The binder covers a helical patch on a universal stress protein from Lactobacillales, where aromatic side chains lie among charged ones.

Target sequence: MILDNIQRILVPVDDSDNSKAAFRDAVEIAMRSNATVDVLSVIADDYVFSDLRVSETDINEMKKRTLETLEKYEDYGKARNFNDIRTFTSFGNPRREVAKIANEGDYQLVVIGATGKGAVTRTLVGSVAEYTVRLSKIPVLVVK

The binder is a nanobody, and its starting sequence is: EVQLVESGGGLVQAGGSLRLSCVASGIDISSNDMAWYRQPPGNERDWVATIDDDSTTYADSVKGRFTVSRDNAKNTLYLQMNSLEPEDTATYYCWDLETFIWGQGTLVTVSS

Predicted structure:
Amino acid sequence: MILDNIQRILVPVDDSDNSKAAFRDAVEIAMRSNATVDVLSVIADDYVFSDLRVSETDINEMKKRTLETLEKYEDYGKARNFNDIRTFTSFGNPRREVAKIANEGDYQLVVIGATGKGAVTRTLVGSVAEYTVRLSKIPVLVVK
Amino acid sequence: EVQLVESGGGLVQAGGSLRLSCVASGIDISSNDMAWYRQPPGNERDWVATIDDDSTTYADSVKGRFTVSRDNAKNTLYLQMNSLEPEDTATYYCWDLETFIWGQGTLVTVSS
Repeated sequence: MILDNIQRILVPVDDSDNSKAAFRDAVEIAMRSNATVDVLSVIADDYVFSDLRVSETDINEMKKRTLETLEKYEDYGKARNFNDIRTFTSFGNPRREVAKIANEGDYQLVVIGATGKGAVTRTLVGSVAEYTVRLSKIPVLVVK
Repeated sequence: EVQLVESGGGLVQAGGSLRLSCVASGIDISSNDMAWYRQPPGNERDWVATIDDDSTTYADSVKGRFTVSRDNAKNTLYLQMNSLEPEDTATYYCWDLETFIWGQGTLVTVSS
């Protein structure tokens, strides 16, 4: 187990119950390891950019609105007396962007919900979690 | 649908007491971690207290004056506020740490 060396944990989120549970577990791990938690929301770029003329102002507004939805994760940290939480956005394909950020960043663990917002009943592992496990070069904890 | 409805706010003199209530629906408050926050006029929302099973924690500014509790039969979270100070003037919100759902808030005004 590499828990003694964990300094940065990546947590992708999408408003699903499983992503919130993954985040809460990541905070528990981070508190024991004195690590930081980076909360990532991926803005799907295939959908947004393929059908629309998008200005720099529009991109900045999308980032701002997404970051505002992430403020609740920082609020959670306050209630747990844990303030080493950072929030980020990225544009990309969610199925691949999480692993890309994990592999290019200085992370020791990815904590991700087993299913996301669009999960159907009886799905055990959603496509983002599946792709993250397959493509990540660092450990991935999948939270059910 | 999860809903949290705060009540019990109002105008009170410094040194007075109020009890705030947060009635929950759509969740079982007995199994969730719950918190109180407050937003003073023109300022950011601040954490006040958390209840986790039988454990309670408080911000330094309210410790010893405020008590969080719950009544599982009524699915209601309480905040007992004693020895109120003008600095306690704020809109008070309850929050479910499991679902991240906020209530609508209840205004407390403490006059000098």

Numbering runs sequentially along each chain, without an antibody scheme. All structures here are computed, and the effects on binding are estimates that no experiment has tested.

One stretch of the target supplies K20, F23, R24 and E28, and another supplies K72, Y73, D75, Y76 and K78 through R80. The binder meets this surface with W95 and residues 97 to 100 of CDR3, T50 of CDR2, and framework residues Y37, W47 and W102. Each mutant is built on and compared with the parent, the best design up to that point.

## Mutant 1

What happens with S to G at position 30 and D to R at position 52? Predicted affinity increases, and this mutant becomes the parent.

Position 30, in CDR1, makes no lasting contact before or after. D52 in CDR2 makes none either, but the longer R52 forms a salt bridge with the target's E28 and lies against its R80, despite their like charges. The new bridge plausibly explains the gain, although the swaps are not tested separately.

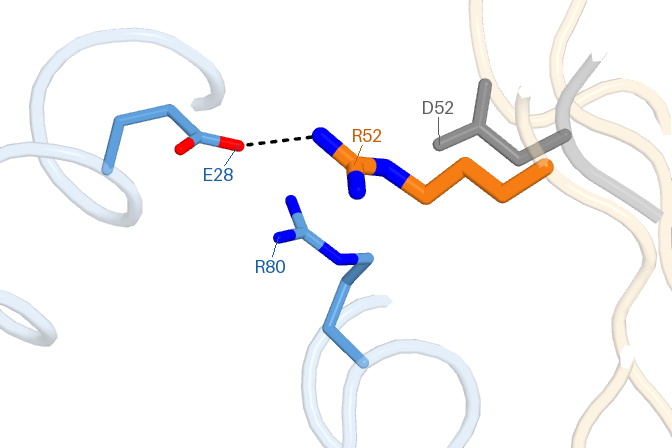
D to R at position 52 beside E28 and R80, with the old side chain gray, the new one orange and target residues blue. Throughout, dashed lines are the polar contacts of just the one model drawn; a bond that most other predictions lack is treated as absent in the text.

## Mutant 2

How does the binder take T to K at position 50, L to A at 97 and F to N at 100? Predicted affinity decreases sharply, so the parent stays.

In the parent, T50 hydrogen-bonds to the backbone of the target's A79, L97 rests on its Y76 and A79, and F100 nestles among its K20, F23, K72, Y73 and Y76. The mutant has no reliable modeled placement. Shrinking two hydrophobic side chains while crowding in a lysine may remove too much of the fit.

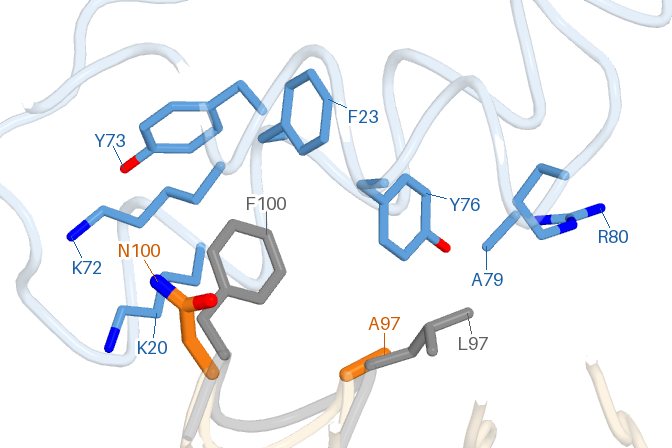
F to N at 100 and L to A at 97, overlaid on the parent's pose near the target's F23, Y73, Y76 and A79.

## Mutant 3

What about T to I at position 50, L to F at 97 and T to L at 99? These swaps are expected to hurt badly and are dropped.

No dependable binding position emerges. Isoleucine lacks the hydroxyl that T50 can offer the target's A79 backbone, and phenylalanine may fit poorly where leucine meets its Y76. The binder's T99 bonds to the target's K20 through its backbone, so that swap is harder to judge.

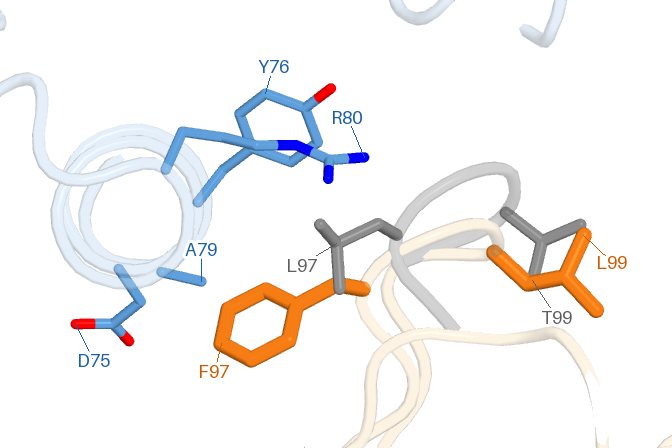
L to F at 97 and T to L at 99, shown with the target's D75, Y76, A79 and R80.

## Mutant 4

What follows from T to L at position 50 and T to H at 57? A large decrease in predicted affinity leaves the parent in place.

L50 only grazes the target's A79, without the hydrogen bond, and H57 gives up a faint contact with the same residue. The binder's R52 and L97 also lose their packing against R80 and A79, respectively. Its R45 gains a salt bridge to the target's D75, apparently too little to compensate.

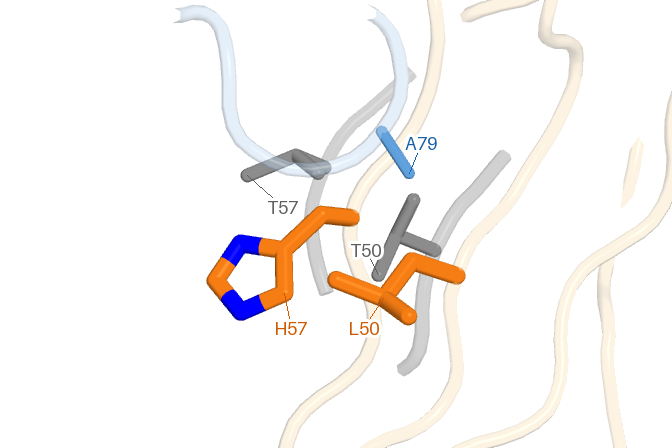
T to L at 50 and T to H at 57, near the target's A79.

## Mutant 5

What comes of S to E at position 31, D to G at 53 and E to I at 98? The combination is expected to help, and all three swaps pass into the new parent.

Positions 31 and 53 have no consistent target contact in either form. In CDR3, I98 keeps E98's backbone hydrogen bond to the target's R24 but trades a salt bridge with that arginine for packing. Arginine has a hydrocarbon stem, and covering it may be worth more than an exposed charge pair. The other swaps could also contribute.

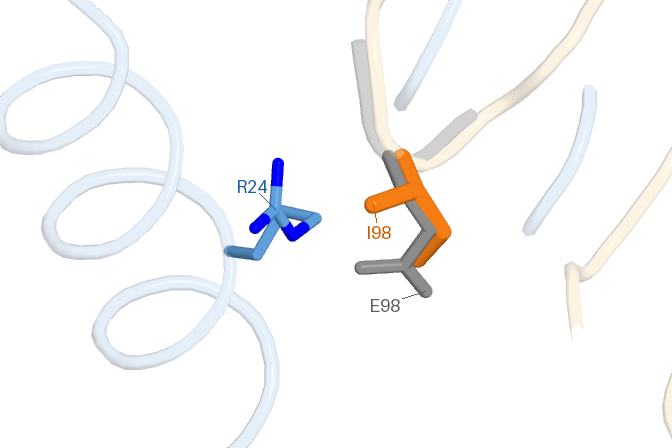
E to I at 98, beside the target's R24.

## Mutant 6

Do I to L at position 29 and S to D at 55 make a difference? Predicted affinity is essentially unchanged, and neither swap is kept.

These CDR1 and CDR2 positions form no regular contact with the target before or after, which probably explains why a reshaped side chain and an added charge matter so little.

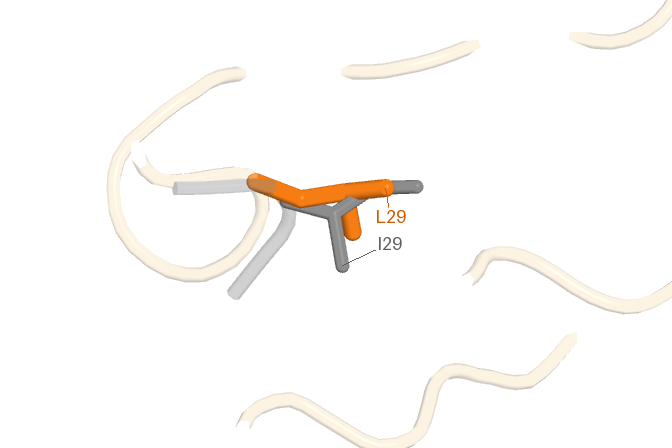
I to L at 29, with no target residue close enough to draw.

## Mutant 7

How do I to L at position 98 and F to Y at 100 fare? Predicted affinity decreases steeply, and the parent stands.

L98 merely brushes the target's R24 and loses the backbone bond. Y100 still meets the target's K72, Y73 and Y76, but no longer K20 or F23. The binder's T99 loses its bond to K20, while its Y37 gains a hydrogen bond and packing at A79. These chemically modest swaps seem to ease CDR3 away from one side of the patch.

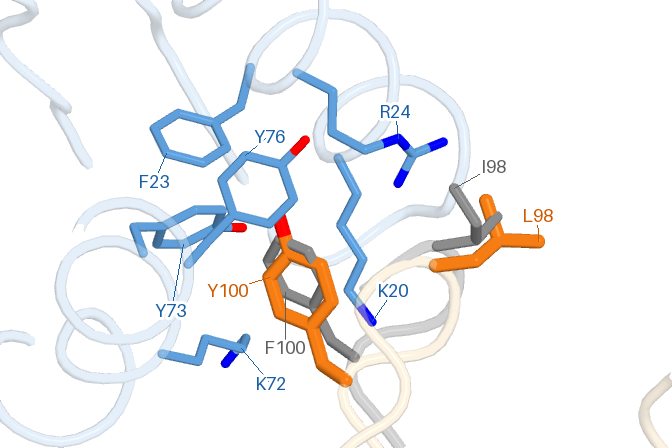
F to Y at 100 and I to L at 98, with the target's K20, F23, R24 and Y76.

## Mutant 8

What is the effect of D to I at position 28 and S to D at 55? The swaps are expected to be roughly neutral, so the parent is retained.

The binder's position 28, in CDR1, does not engage the target as aspartate or isoleucine, and position 55 again stays uninvolved. A hydrophobic group presumably offers little without a surface to cover.

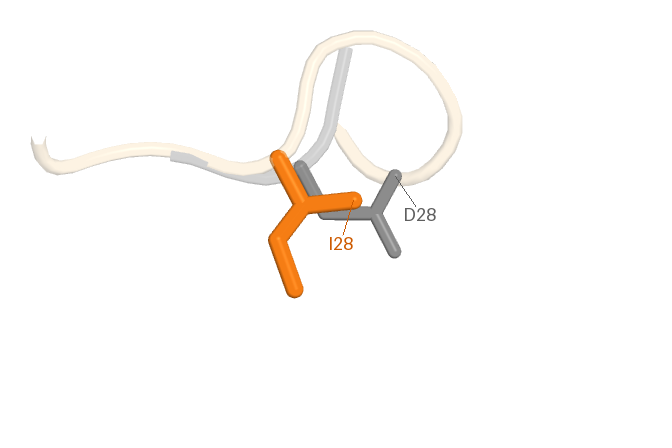
D to I at the binder's position 28, with no target residue near enough to appear.

## Mutant 9

And T to V at position 50 with F to W at 100? This pair is expected to hurt greatly and is set aside.

Valine matches threonine's shape but has a methyl in place of the hydroxyl, so V50 touches the target's A79 without hydrogen-bonding to it. W100 reaches the same five target residues as F100. The missing bond is the visible suspect, though the larger ring could also fit less comfortably.

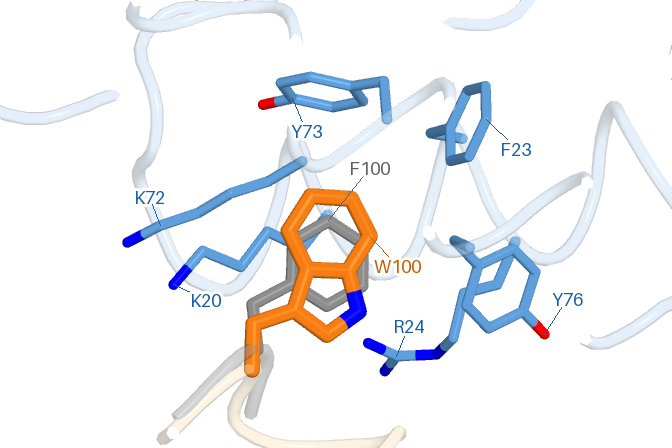
F to W at 100, among the target's K20, F23, K72, Y73 and Y76.

## Mutant 10

Where do R to K at position 52, T to L at 57 and F to Y at 100 lead? They bring a large decrease in predicted affinity and are not carried forward.

K52 loses the bridge to the target's E28 yet stays against R80, leaving the like-charge encounter without the attraction. L57 skims A79 as threonine does. Y100 loses the target's F23, and the binder's T99 loses its bond to K20, as in the earlier Y100 mutant. The extra hydroxyl may disturb how the loop sits.

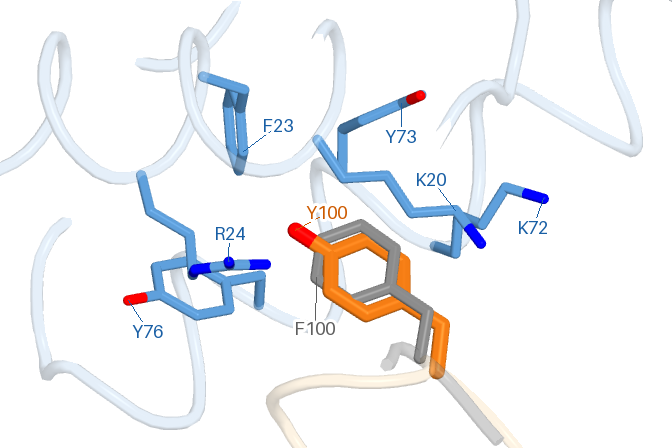
F to Y at 100, shown with the target's K20, F23, K72, Y73 and Y76.

## Mutant 11

What if I goes to V at position 98 and F to G at 100? Predicted affinity decreases greatly, and the parent remains.

The complex cannot be modeled with confidence. Glycine removes the whole ring that sits among the target's F23, Y73 and Y76, while valine offers its R24 one carbon fewer. Lost hydrophobic contact is a likely cause.

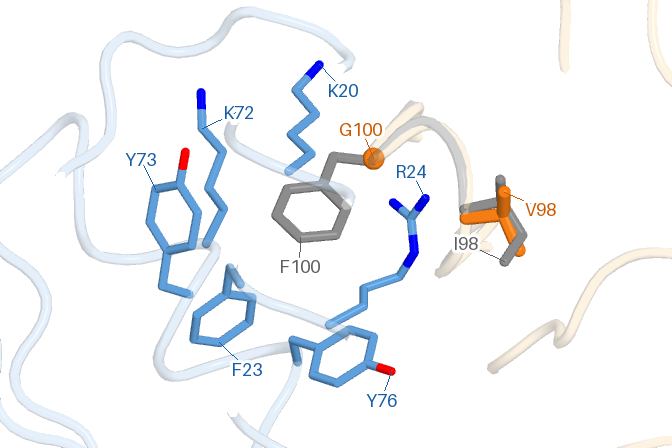
F to G at 100 and I to V at 98, superposed on the parent's pose near the target's F23, R24, Y73 and Y76.

## Mutant 12

How does the binder respond to R to D at position 52 and T to D at 99? Both are discarded, since together they are expected to hurt severely.

D52 forms a salt bridge with the target's R80 instead of E28, and the packing against R80 disappears. D99 keeps the backbone bond to K20, and the binder's R45 gains a backbone hydrogen bond with the target's K78. These reasonable-looking contacts do not explain so large a decline.

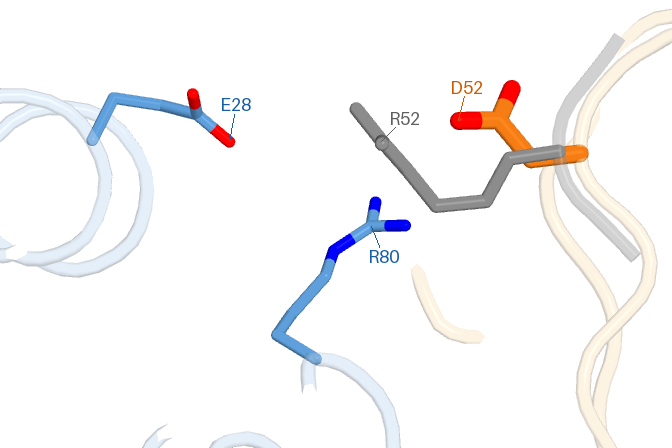
R to D at 52, with the target's E28 and R80.

## Mutant 13

What do T to E at position 99 and F to N at 100 do? Predicted affinity decreases by a wide margin, so the parent is unchanged.

The mutant's placement is too uncertain to assign contacts. Glutamate might seem suited to the target's K20, but small, polar asparagine is probably a poor substitute for a ring lying between aromatic residues and lysine stems.

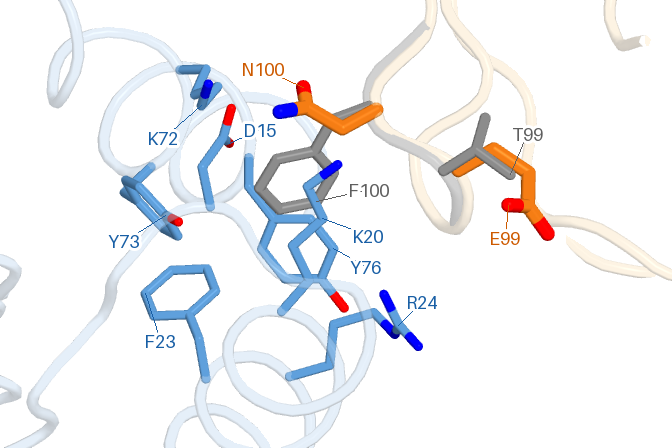
F to N at 100 and T to E at 99, placed on the parent's pose near the target's D15, K20, F23 and Y76.

## Mutant 14

What results from R to H at position 52, I to V at 98 and T to R at 99? A steep decrease in predicted affinity rules out keeping them.

H52 loses the bridge to the target's E28 and hardly reaches R80. V98 and R99 preserve the backbone bonds to the target's R24 and K20, but valine no longer covers R24. Those bonds alone seem unable to make up for the lost side-chain contacts.

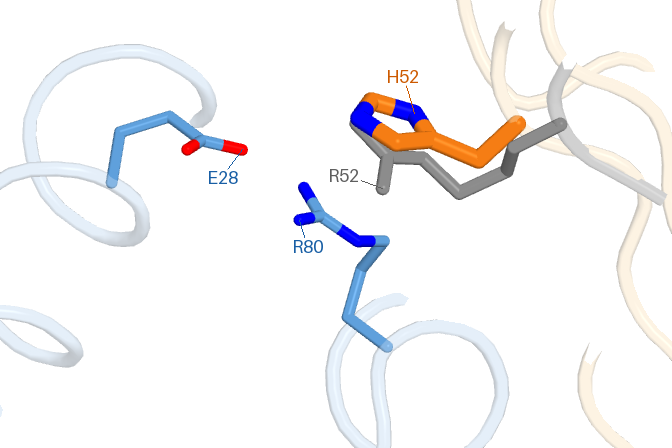
R to H at 52, near the target's E28 and R80.

## Mutant 15

How about R to F at position 52, L to I at 97 and F to W at 100? They are expected to hurt considerably, and the parent holds.

Uncharged F52 cannot pair with the target's E28 and only glances off R80. I97 retains the target's Y76 but loses A79. W100 again keeps all five neighbors, although the binder's T99 loses its bond to K20. The cost may be spread across several positions.

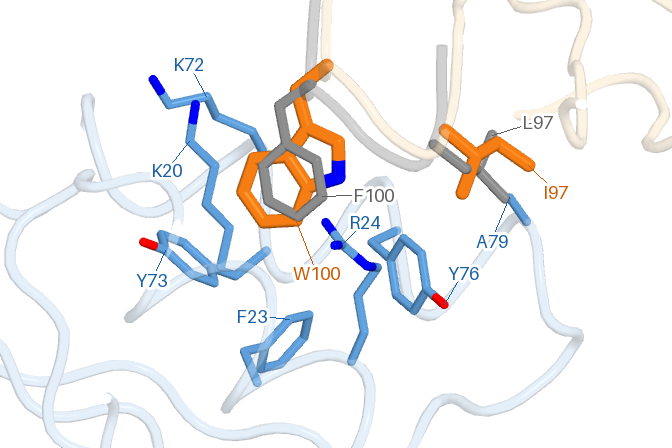
F to W at 100 and L to I at 97, with the target's K20, F23, Y76 and A79.

## Mutant 16

What happens with R to N at position 52, I to V at 98 and F to N at 100? Predicted affinity decreases drastically, and none is adopted.

No trustworthy arrangement of the two chains is found. All three side chains shrink, plausibly sacrificing the charge that pairs with the target's E28, the cover over R24 and the ring beside F23.

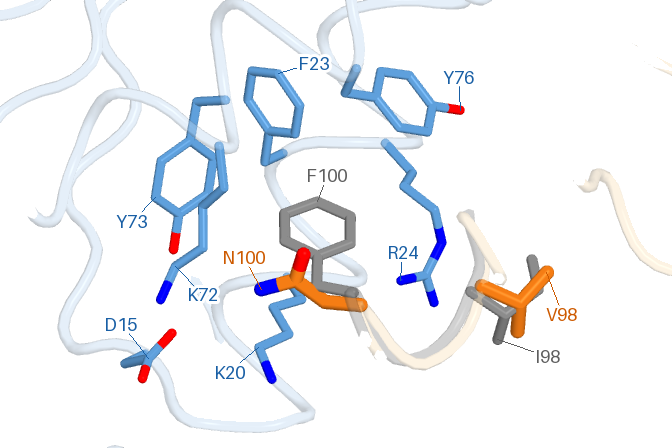
F to N at 100 and I to V at 98, laid over the parent's pose near the target's K20, F23, R24 and Y76.

## Mutant 17

What comes of A to H at position 35, L to F at 97 and F to Y at 100? The set is expected to hurt badly, leaving the parent as it is.

In the parent, A35 of CDR1 lightly touches the target's A79, which L97 also contacts. Two added rings could crowd that spot, but the mutant's position is too uncertain to confirm this or separate it from the effect of Y100.

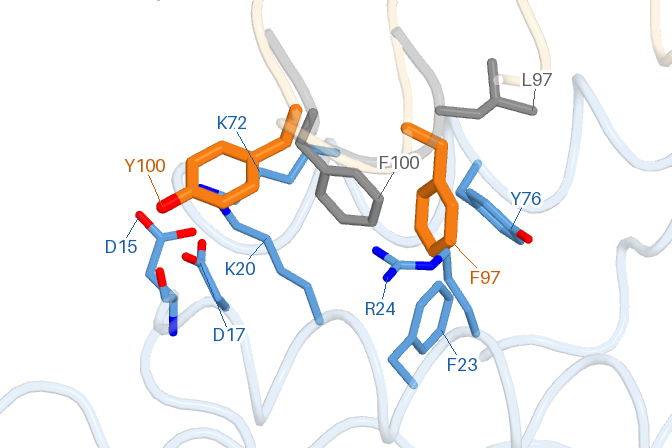
L to F at 97 and F to Y at 100, overlaid on the parent's pose with the target's K20, F23, K72 and Y76.

## Mutant 18

How do T to Y at position 50, R to E at 52 and I to Y at 98 turn out? Predicted affinity decreases sharply, and the swaps are dropped.

Modeling yields no convincing complex. Glutamate could repel the target's E28 where arginine attracts it, and the bulky tyrosines may not fit the spaces beside its A79 and R24.

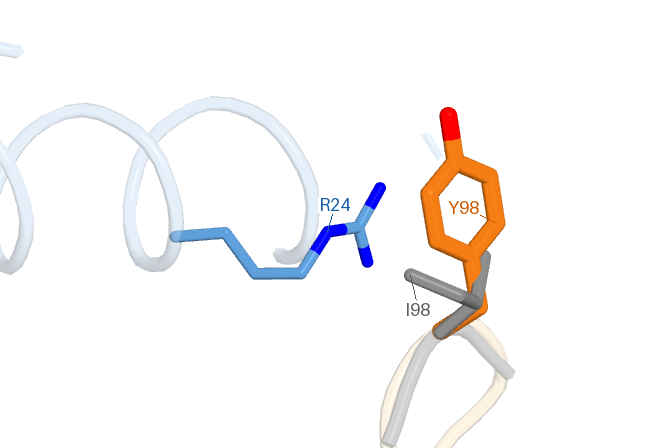
I to Y at 98, next to the target's R24.

## What this target wants

The best design overall is mutant 5. It carries S to G at position 30, S to E at 31, D to R at 52, D to G at 53 and E to I at 98. Its predicted affinity is higher than the starting design's, and its modeled interface is moderately confident.

Final sequence: EVQLVESGGGLVQAGGSLRLSCVASGIDIGENDMAWYRQPPGNERDWVATIRGDSTTYADSVKGRFTVSRDNAKNTLYLQMNSLEPEDTATYYCWDLITFIWGQGTLVTVSS

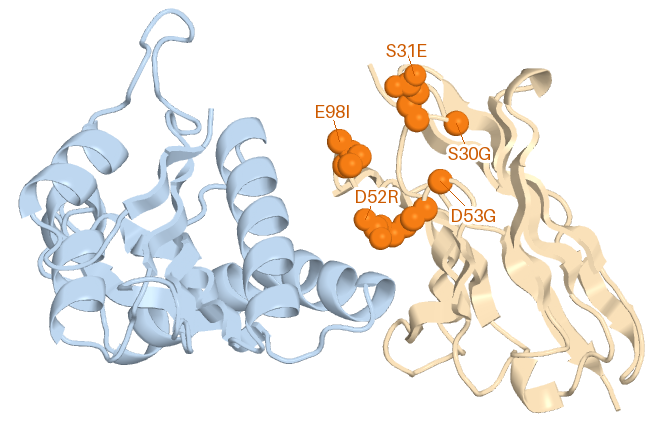
The whole final complex, with the target pale blue, the binder pale orange and side chains that differ from the start as orange spheres.

The predictions favor a closely fitted, largely hydrophobic CDR3: phenylalanine at 100 among the target's aromatic rings and lysine stems, leucine at 97 against Y76 and A79, and isoleucine at 98 over R24. Binder residues 98 and 99 add backbone bonds to R24 and K20, and no mutant replacing T99 improves on it. In CDR2, the predictions favor a small hydroxyl-bearing threonine at 50 for the target's A79 backbone and a long, positive arginine at 52 for its E28. The binder's Y37, W47, W95 and W102 supply further aromatic contacts, but are never varied.

Because every mutant combines swaps, these preferences are inferences. The predictions give little reason to alter binder positions 28, 29 or 55. They argue against removing the ring at 100, losing the threonine at 50 or giving up the bridge to the target's E28, and against assuming that a similar side chain will do at 52, 97, 98 or 100.